# Nanobody variants against a Bradyrhizobium NepR domain protein

The target was the anti-sigma factor NepR domain-containing protein from Bradyrhizobium.

Target sequence: MNQDDDHELEEMFVGEMTEGYLDGRKEDSPEPSANRSQSYCHGFANGRDDLAKSPRLPAFMLRILAELAIKEDVRKLRAGRLH

Starting nanobody, numbered sequentially rather than by an antibody scheme: QWQLVESGGGLVQAGGSLRLSCTASGFTLGLYAVGWYRQTAGNEREWVAAILSVGIIGYADSVKGRFTISRDNAKNTVYLQMNSLKPEDTAVYYCAAFALLRDEYVKRYSYWGQGTPVTVSS

The two are predicted to dock like this:
Amino acid sequence: MNQDDDHELEEMFVGEMTEGYLDGRKEDSPEPSANRSQSYCHGFANGRDDLAKSPRLPAFMLRILAELAIKEDVRKLRAGRLH
Amino acid sequence: QWQLVESGGGLVQAGGSLRLSCTASGFTLGLYAVGWYRQTAGNEREWVAAILSVGIIGYADSVKGRFTISRDNAKNTVYLQMNSLKPEDTAVYYCAAFALLRDEYVKRYSYWGQGTPVTVSS
Repeated sequence: MNQDDDHELEEMFVGEMTEGYLDGRKEDSPEPSANRSQSYCHGFANGRDDLAKSPRLPAFMLRILAELAIKEDVRKLRAGRLH
Repeated sequence: QWQLVESGGGLVQAGGSLRLSCTASGFTLGLYAVGWYRQTAGNEREWVAAILSVGIIGYADSVKGRFTISRDNAKNTVYLQMNSLKPEDTAVYYCAAFALLRDEYVKRYSYWGQGTPVTVSS
């Protein structure tokens, strides 16, 4: 990965989080496979919470978890350790 | 074998204190966000407090200033110190652990305890 700007990588993972959320809102979506990003999986869990109308944590804590998931995905991608 | 077990509940007079413990076996609790919840008969479960693996803490308004959540990773345990207890705090208290990150080290998204009853007499 030759990008010097973590902002572009973070936006890519925000996109994956959005995809996960939309999938998690669908009752028949399978659980994320092992090779899905942390950002996707966080979004999927939020989609499942919204489907069930039962948030697991208050919103401010879910936002912190989202930031941590994105940072971990960026870290793994830069280190060549994603999957 | 995975377990999450609450302890420390009991009967206490108003104004008193209790310390609840939430201990995990078979997985590393420090990798999880941990929340405390309480439930009275006929009502939905209410969030009380939570601590993230990075140490960020939140409390419900009804307990802020009276309850303190803490984590001891060496004991694989999260505590809820409950001070200045009121009869309204009477409930069954549950802890739950939720995945912060998913990878090969995190096999389940969530674990729930079975609950520990707390009664605060007036």

Every structure and every statement about binding here came from prediction, not measurement.

## 1. L100I and L101R

Two neighbouring CDR3 leucines were replaced together. Leu100 had packed against the target's Leu65 and Leu68, and Leu101 against its Gln38 and Glu72. The modelled interface improved over the start, and this variant became the running best.

Ile100 now met target Gln38 and Ala69. Arg101 kept the Gln38 contact but placed its positive charge near target Lys76, and binder Arg102 lost a backbone hydrogen bond to Gln38. This variant alone could not assign the gain to either substitution.

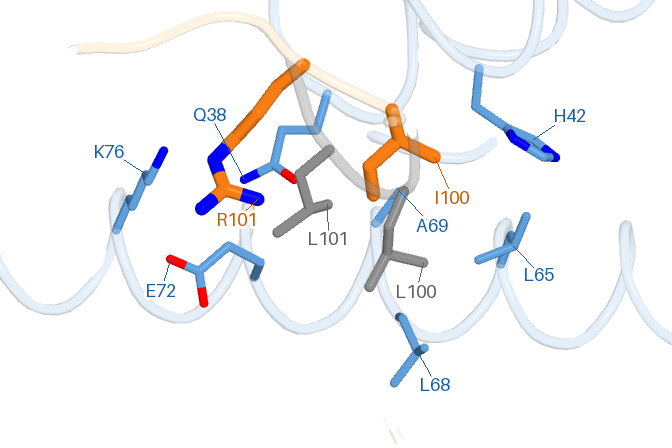
L100I and L101R, with old side chains in gray, new ones in orange and target residues, including Gln38, Leu65, Ala69 and Lys76, in blue. These views use one predicted model apiece and draw its polar contacts as dashes; the text counts only contacts that most of the models share.

## 2. R101L

Binder Arg101, lying against target Gln38 and close to Lys76, went back to leucine. Computed binding went up, and the substitution was kept alongside Ile100.

The pose shifted, and Leu101 contacted target Gln38 and Glu72. Binder Arg102 regained its hydrogen bond to Gln38 and packed against Cys41, while binder Tyr109 reached Ala45 and binder Val54 left Leu68. Relief of the repulsion with Lys76 probably contributed.

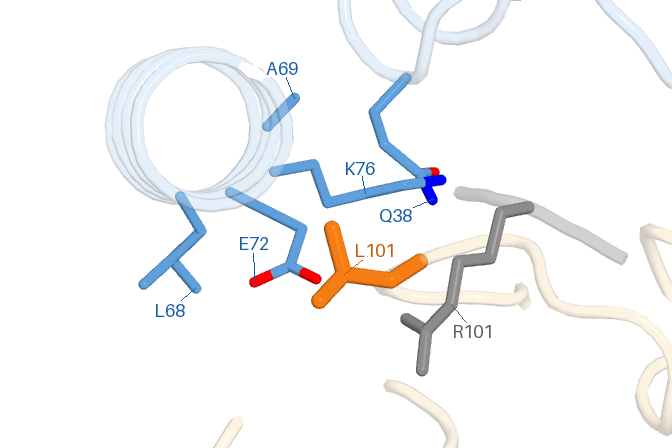
R101L beside target Gln38, Glu72 and Lys76.

## 3. R102P

Proline replaced Arg102 in CDR3. The arginine had hydrogen-bonded to the backbone of target Ser33, bonded to Gln38 through its own backbone and rested against Cys41. The substitution was predicted to weaken binding greatly and was dropped.

Pro102 only grazed target Gln38, Cys41 and Lys76. Proline has neither a long polar side chain nor a backbone NH, and it restricts loop shape, which probably explained the loss of both hydrogen bonds.

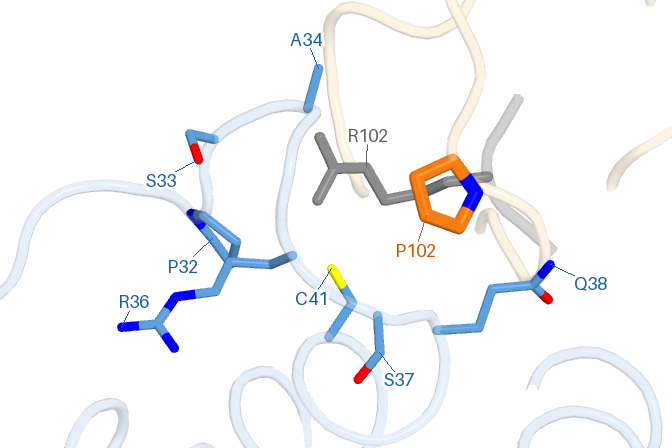
R102P with target Pro32, Ser33, Gln38 and Cys41.

## 4. L52Y

Leu52 in CDR2, which sat on the target's helical patch of Met61, Ile64 and Leu65, became tyrosine. The variant ranked worse than the running best, so leucine stayed.

Tyr52 kept those partners and added target Leu68, which binder Leu101 now touched too. The extra contact brought no benefit, perhaps because a rigid ring with a polar hydroxyl suited this hydrophobic surface less well than leucine did.

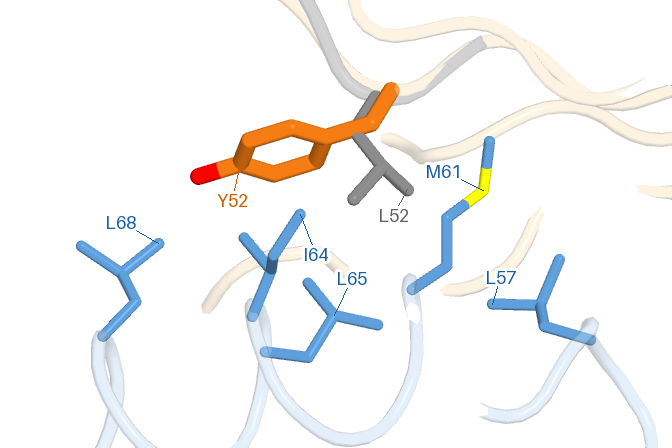
L52Y against target Met61, Ile64, Leu65 and Leu68.

## 5. E104G

Glu104, a CDR3 residue with no consistent contact with the target, was changed to glycine. The modelled interface deteriorated sharply, and the glutamate was retained.

Gly104 made no lasting contact either, and the only addition was binder Val54 against target Leu68, so the contacts did not explain the loss. Glycine may have loosened the loop that presented binder residues 100 to 102.

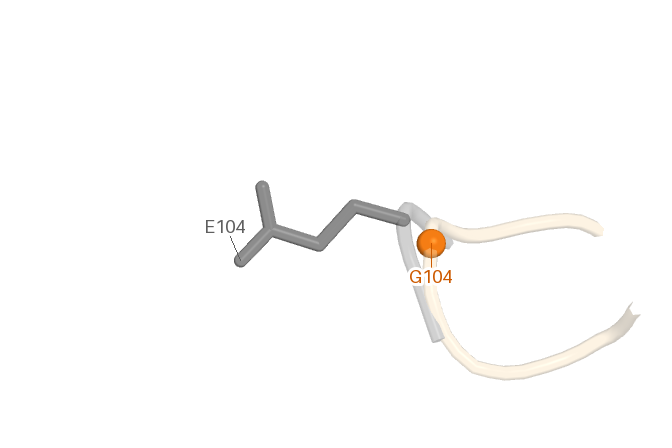
E104G, with no target residue near enough to be drawn.

## 6. I51G

This substitution removed the side chain of CDR2 Ile51, a residue that only brushed target Met61. Computed binding was essentially unchanged, and the running best kept its isoleucine.

Gly51 remained at the fringe of Met61, while binder Phe98 picked up target Leu57. The side chain at position 51 seemed to contribute little to the interface.

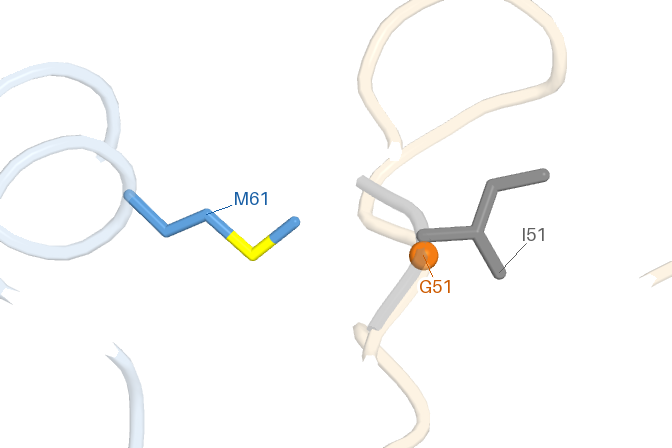
I51G near target Met61.

## 7. Y109F

Tyr109 in CDR3 had packed against target Ala45 and Arg56 and hydrogen-bonded to the arginine. Exchanging it for phenylalanine, which lacks only the hydroxyl, was predicted to stabilize the complex. The variant became the running best.

Phe109 kept both packing partners without the hydrogen bond. The contacts did not account for the gain, although such a bond may fail to repay the cost of taking its polar groups out of water.

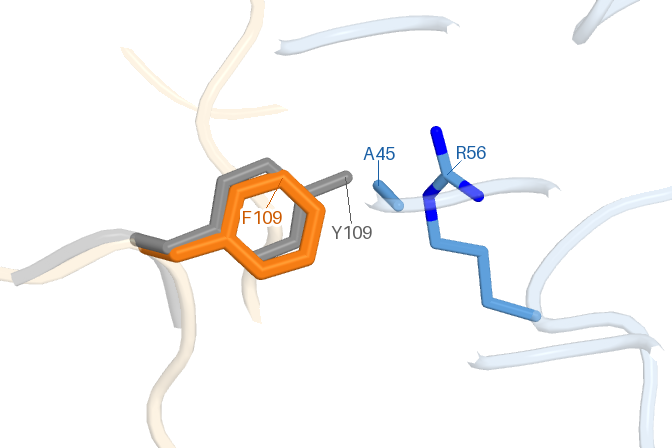
Y109F with target Ala45 and Arg56.

## 8. I100L

CDR3 Ile100, which by now lay against target Leu65, was returned to the starting leucine. Computed binding went down steeply, and Ile100 stayed.

Leu100 contacted target Leu68 instead, and binder Phe109 came away from Ala45 and Arg56. As the two isomers differ only in branching, isoleucine's shape probably seated CDR3 better. This single reversal also pointed to L100I as the helpful half of variant 1.

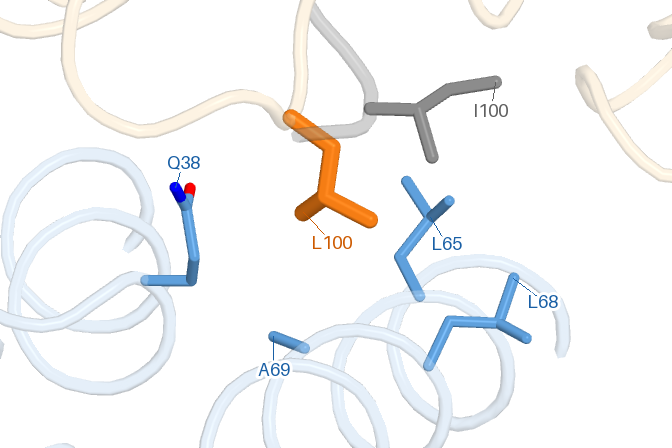
I100L among target Gln38, Leu65, Leu68 and Ala69.

## 9. L101R and R102D

In CDR3, arginine replaced Leu101, which had contacted target Gln38 and Glu72, and aspartate replaced Arg102, which had engaged target Ser33, Gln38 and Cys41. The pair ranked far worse and was not carried forward.

In a shifted pose, Arg101 hardly reached Gln38. Asp102 formed a salt bridge with target Lys76 but made none of the former hydrogen bonds. The new charge pair apparently could not offset those losses, though the effects of the two substitutions were not separated.

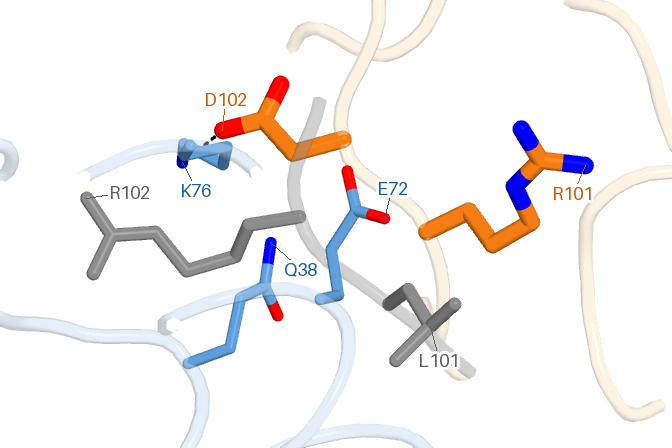
L101R and R102D near target Gln38, Glu72 and Lys76, with the old binder laid onto the new pose.

## 10. L52Y

With Phe109 now in the binder, tyrosine again replaced Leu52 over target Met61, Ile64 and Leu65. The substitution was predicted to destabilize the complex and was set aside.

Tyr52 touched the same residues as leucine, this time without adding Leu68. A loss in both backgrounds supported the inference that the patch preferred the smaller aliphatic side chain.

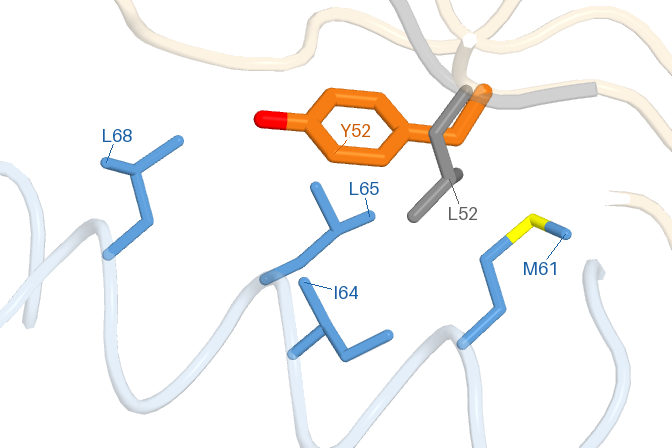
L52Y with target Met61, Ile64, Leu65 and Leu68.

## 11. L101I

Binder Leu101, in contact with target Gln38 and Glu72, was swapped for its isomer isoleucine. The modelled interface deteriorated badly, leaving the running best as it was.

Ile101 held on to Glu72 but not Gln38, and binder Phe109 lost target Arg56. Branching next to the backbone, favored at position 100, seemed to keep this side chain from spanning both partners.

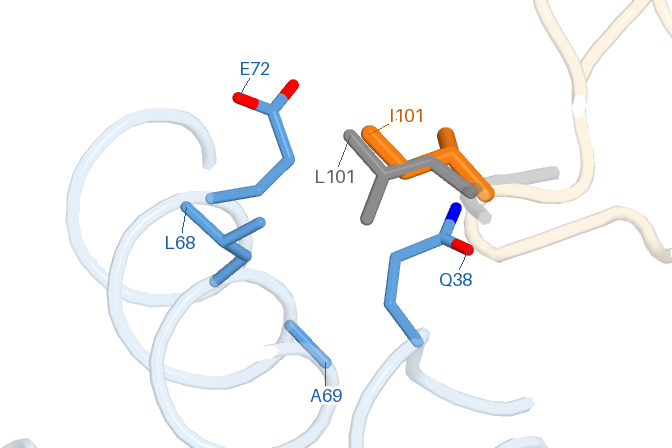
L101I beside target Gln38, Leu68, Ala69 and Glu72.

## 12. V54P and F109Y

Proline replaced CDR2 Val54, which had no persistent target contact, and tyrosine replaced CDR3 Phe109, which lay against target Ala45 and Arg56. The variant ranked about level with the running best and was not adopted.

Pro54 stayed clear of the target, and Tyr109 restored the hydrogen bond to Arg56. Binder Ile56 gained target Met61, and binder Phe98 gained Leu57. Since tyrosine had ranked below phenylalanine earlier, the two substitutions may have offset each other.

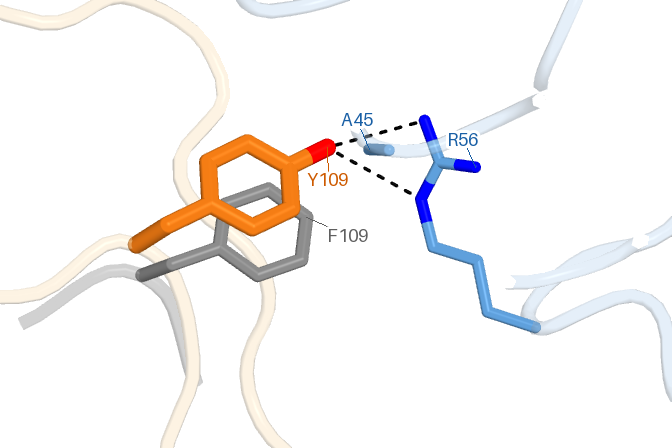
F109Y next to target Ala45 and Arg56.

## 13. F109D

The ring of binder Phe109, packed against target Ala45 and Arg56, gave way to a short, negatively charged aspartate. Computed binding hardly moved, and Phe109 was retained.

Asp109 only skimmed Ala45 and formed no salt bridge with Arg56, while binder Arg102 lost its hydrogen bond to target Ser33. The contacts did not explain this tolerance, but an aromatic ring appeared not to be essential here.

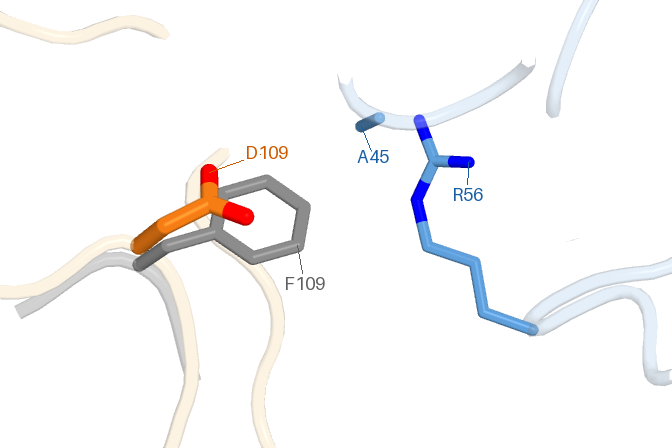
F109D with target Ala45 and Arg56.

## 14. G58A and L101V

CDR2 Gly58, in marginal contact with target Phe60 and Met61, became alanine, while CDR3 Leu101, against target Gln38 and Glu72, became valine. Together they were predicted to weaken binding severely, and neither was kept.

Ala58 packed against Phe60 and Met61, but Val101 scarcely reached Gln38. The pose shifted, separating binder Arg102 from target Ser33 and Cys41, and binder Phe109 from Arg56. Valine branches like the isoleucine of variant 11, making it the likelier cause, although neither substitution was tested alone.

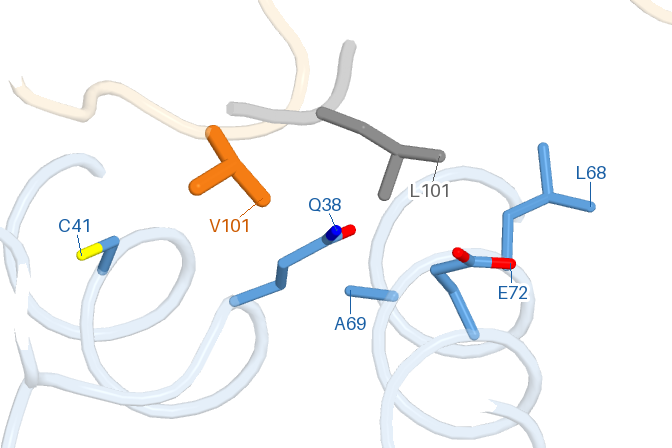
L101V among target Gln38, Cys41 and Glu72.

## 15. L101W

Tryptophan took the place of binder Leu101 against target Gln38 and Glu72. This variant ranked far below the running best, and leucine remained.

Trp101 contacted both partners, but binder Phe109 traded target Arg56 for Cys41. The bulky ring may have disturbed the seating of CDR3. Taken with the other substitutions here, this suggested that leucine's particular shape mattered beyond its hydrophobicity.

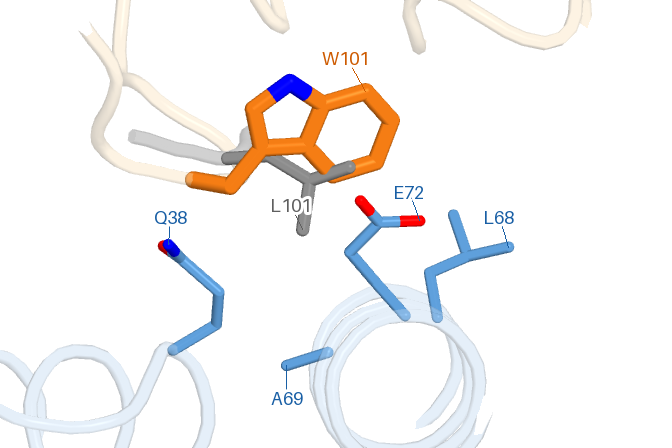
L101W against target Gln38, Leu68, Ala69 and Glu72.

## 16. F109W

Binder Phe109, resting on target Ala45 and Arg56, was enlarged to tryptophan. Computed binding went down, and the substitution was discarded.

Trp109 found no stable contact with the target. Lost packing alone was an unlikely cause, because aspartate had given up most of it without penalty. More plausibly, the larger ring was hard to accommodate.

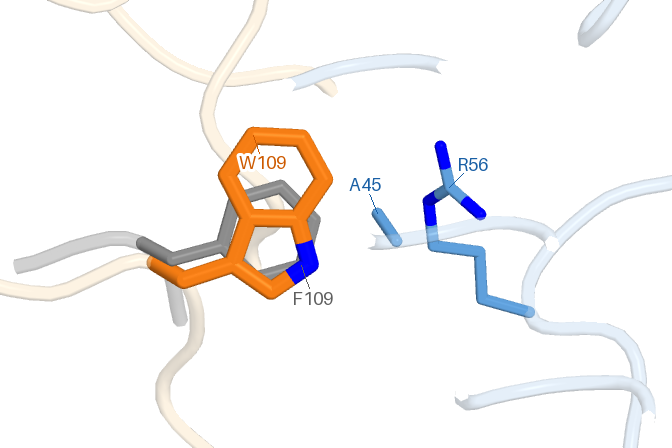
F109W near target Ala45 and Arg56.

## 17. F98E

Phe98 in CDR3, which packed against target Arg56, was changed to glutamate. The substitution was predicted to destabilize the complex strongly, so Phe98 stayed.

Glu98 formed a salt bridge with Arg56, but the pose moved and binder Phe109 lost its contact with that arginine. An aromatic face can lie along an arginine side chain, and here that packing was probably worth more than a charge pair that had to shed water to form.

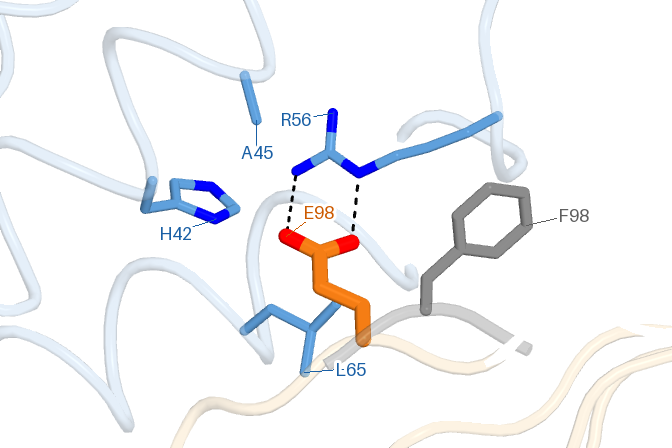
F98E with target His42, Ala45, Arg56 and Leu65.

## 18. V54P

Val54 in CDR2, which lacked a regular partner on the target, became proline, this time with Phe109 left in place. The modelled interface improved, and the variant became the running best.

Pro54 made no sustained contact itself, but binder Ile56 gained target Met61 and binder Phe98 gained target Leu57, as in variant 12. The Leu57 contact had also appeared in variants that did not improve, so it was hardly a sufficient explanation. Proline may have helped indirectly by holding CDR2 in a suitable shape.

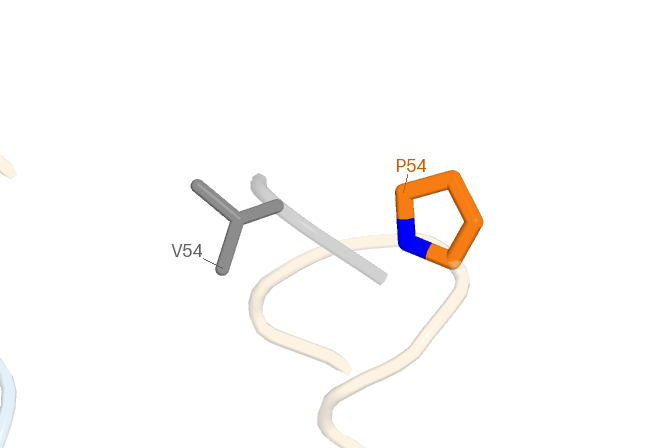
V54P, with the old binder laid onto the new pose and no target residue near enough to be drawn.

## The overall best design

Final sequence: QWQLVESGGGLVQAGGSLRLSCTASGFTLGLYAVGWYRQTAGNEREWVAAILSPGIIGYADSVKGRFTISRDNAKNTVYLQMNSLKPEDTAVYYCAAFAILRDEYVKRFSYWGQGTPVTVSS

Variant 18 was the overall best, differing from the start by V54P, L100I and Y109F. It ranked far better than the starting nanobody, and its interface was predicted with confidence.

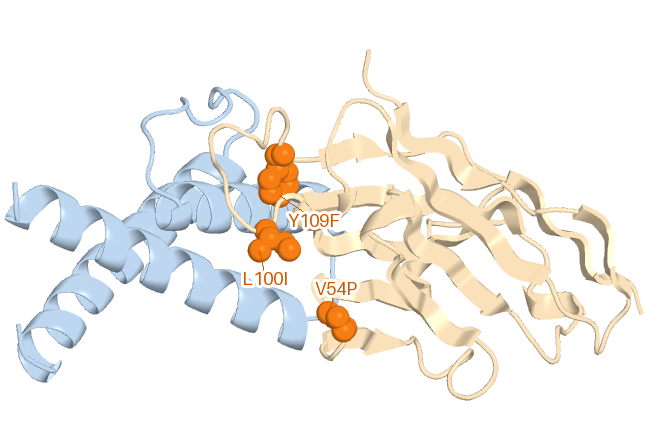
The whole final complex, with the target in pale blue, the binder in pale orange and the side chains that differ from the start as orange spheres.

## What the predictions favored for this target

The predictions favored a closely fitted CDR3. Binder position 100 did best with isoleucine against target Leu65, and position 101 with leucine spanning target Gln38 and Glu72. Binder Arg102 supplied polar anchoring, with hydrogen bonds to Gln38 and to the target's loop backbone (Pro32 in the final model), plus packing against Cys41. Binder Phe98 offered an aromatic face to target Arg56 and Leu57. At position 109, phenylalanine ranked above tyrosine and tryptophan, although aspartate was tolerated.

In CDR2, the aliphatic Ala50, Leu52 and Ile56 covered the target's hydrophobic Met61, Ile64 and Leu65, with proline preferred at binder position 54. Framework Tyr37 hydrogen-bonded to the backbone of target Arg56, and framework Trp47 lay against Pro58, but neither was varied.

The predictions argued against tyrosine at binder position 52, glutamate at 98, leucine at 100, proline at 102, glycine at 104 and every tested alternative to leucine at 101. New salt bridges did not rescue variants that gave up packing, and extra contacts were no guarantee of a better rank. Side-chain shape and loop conformation appeared to matter more.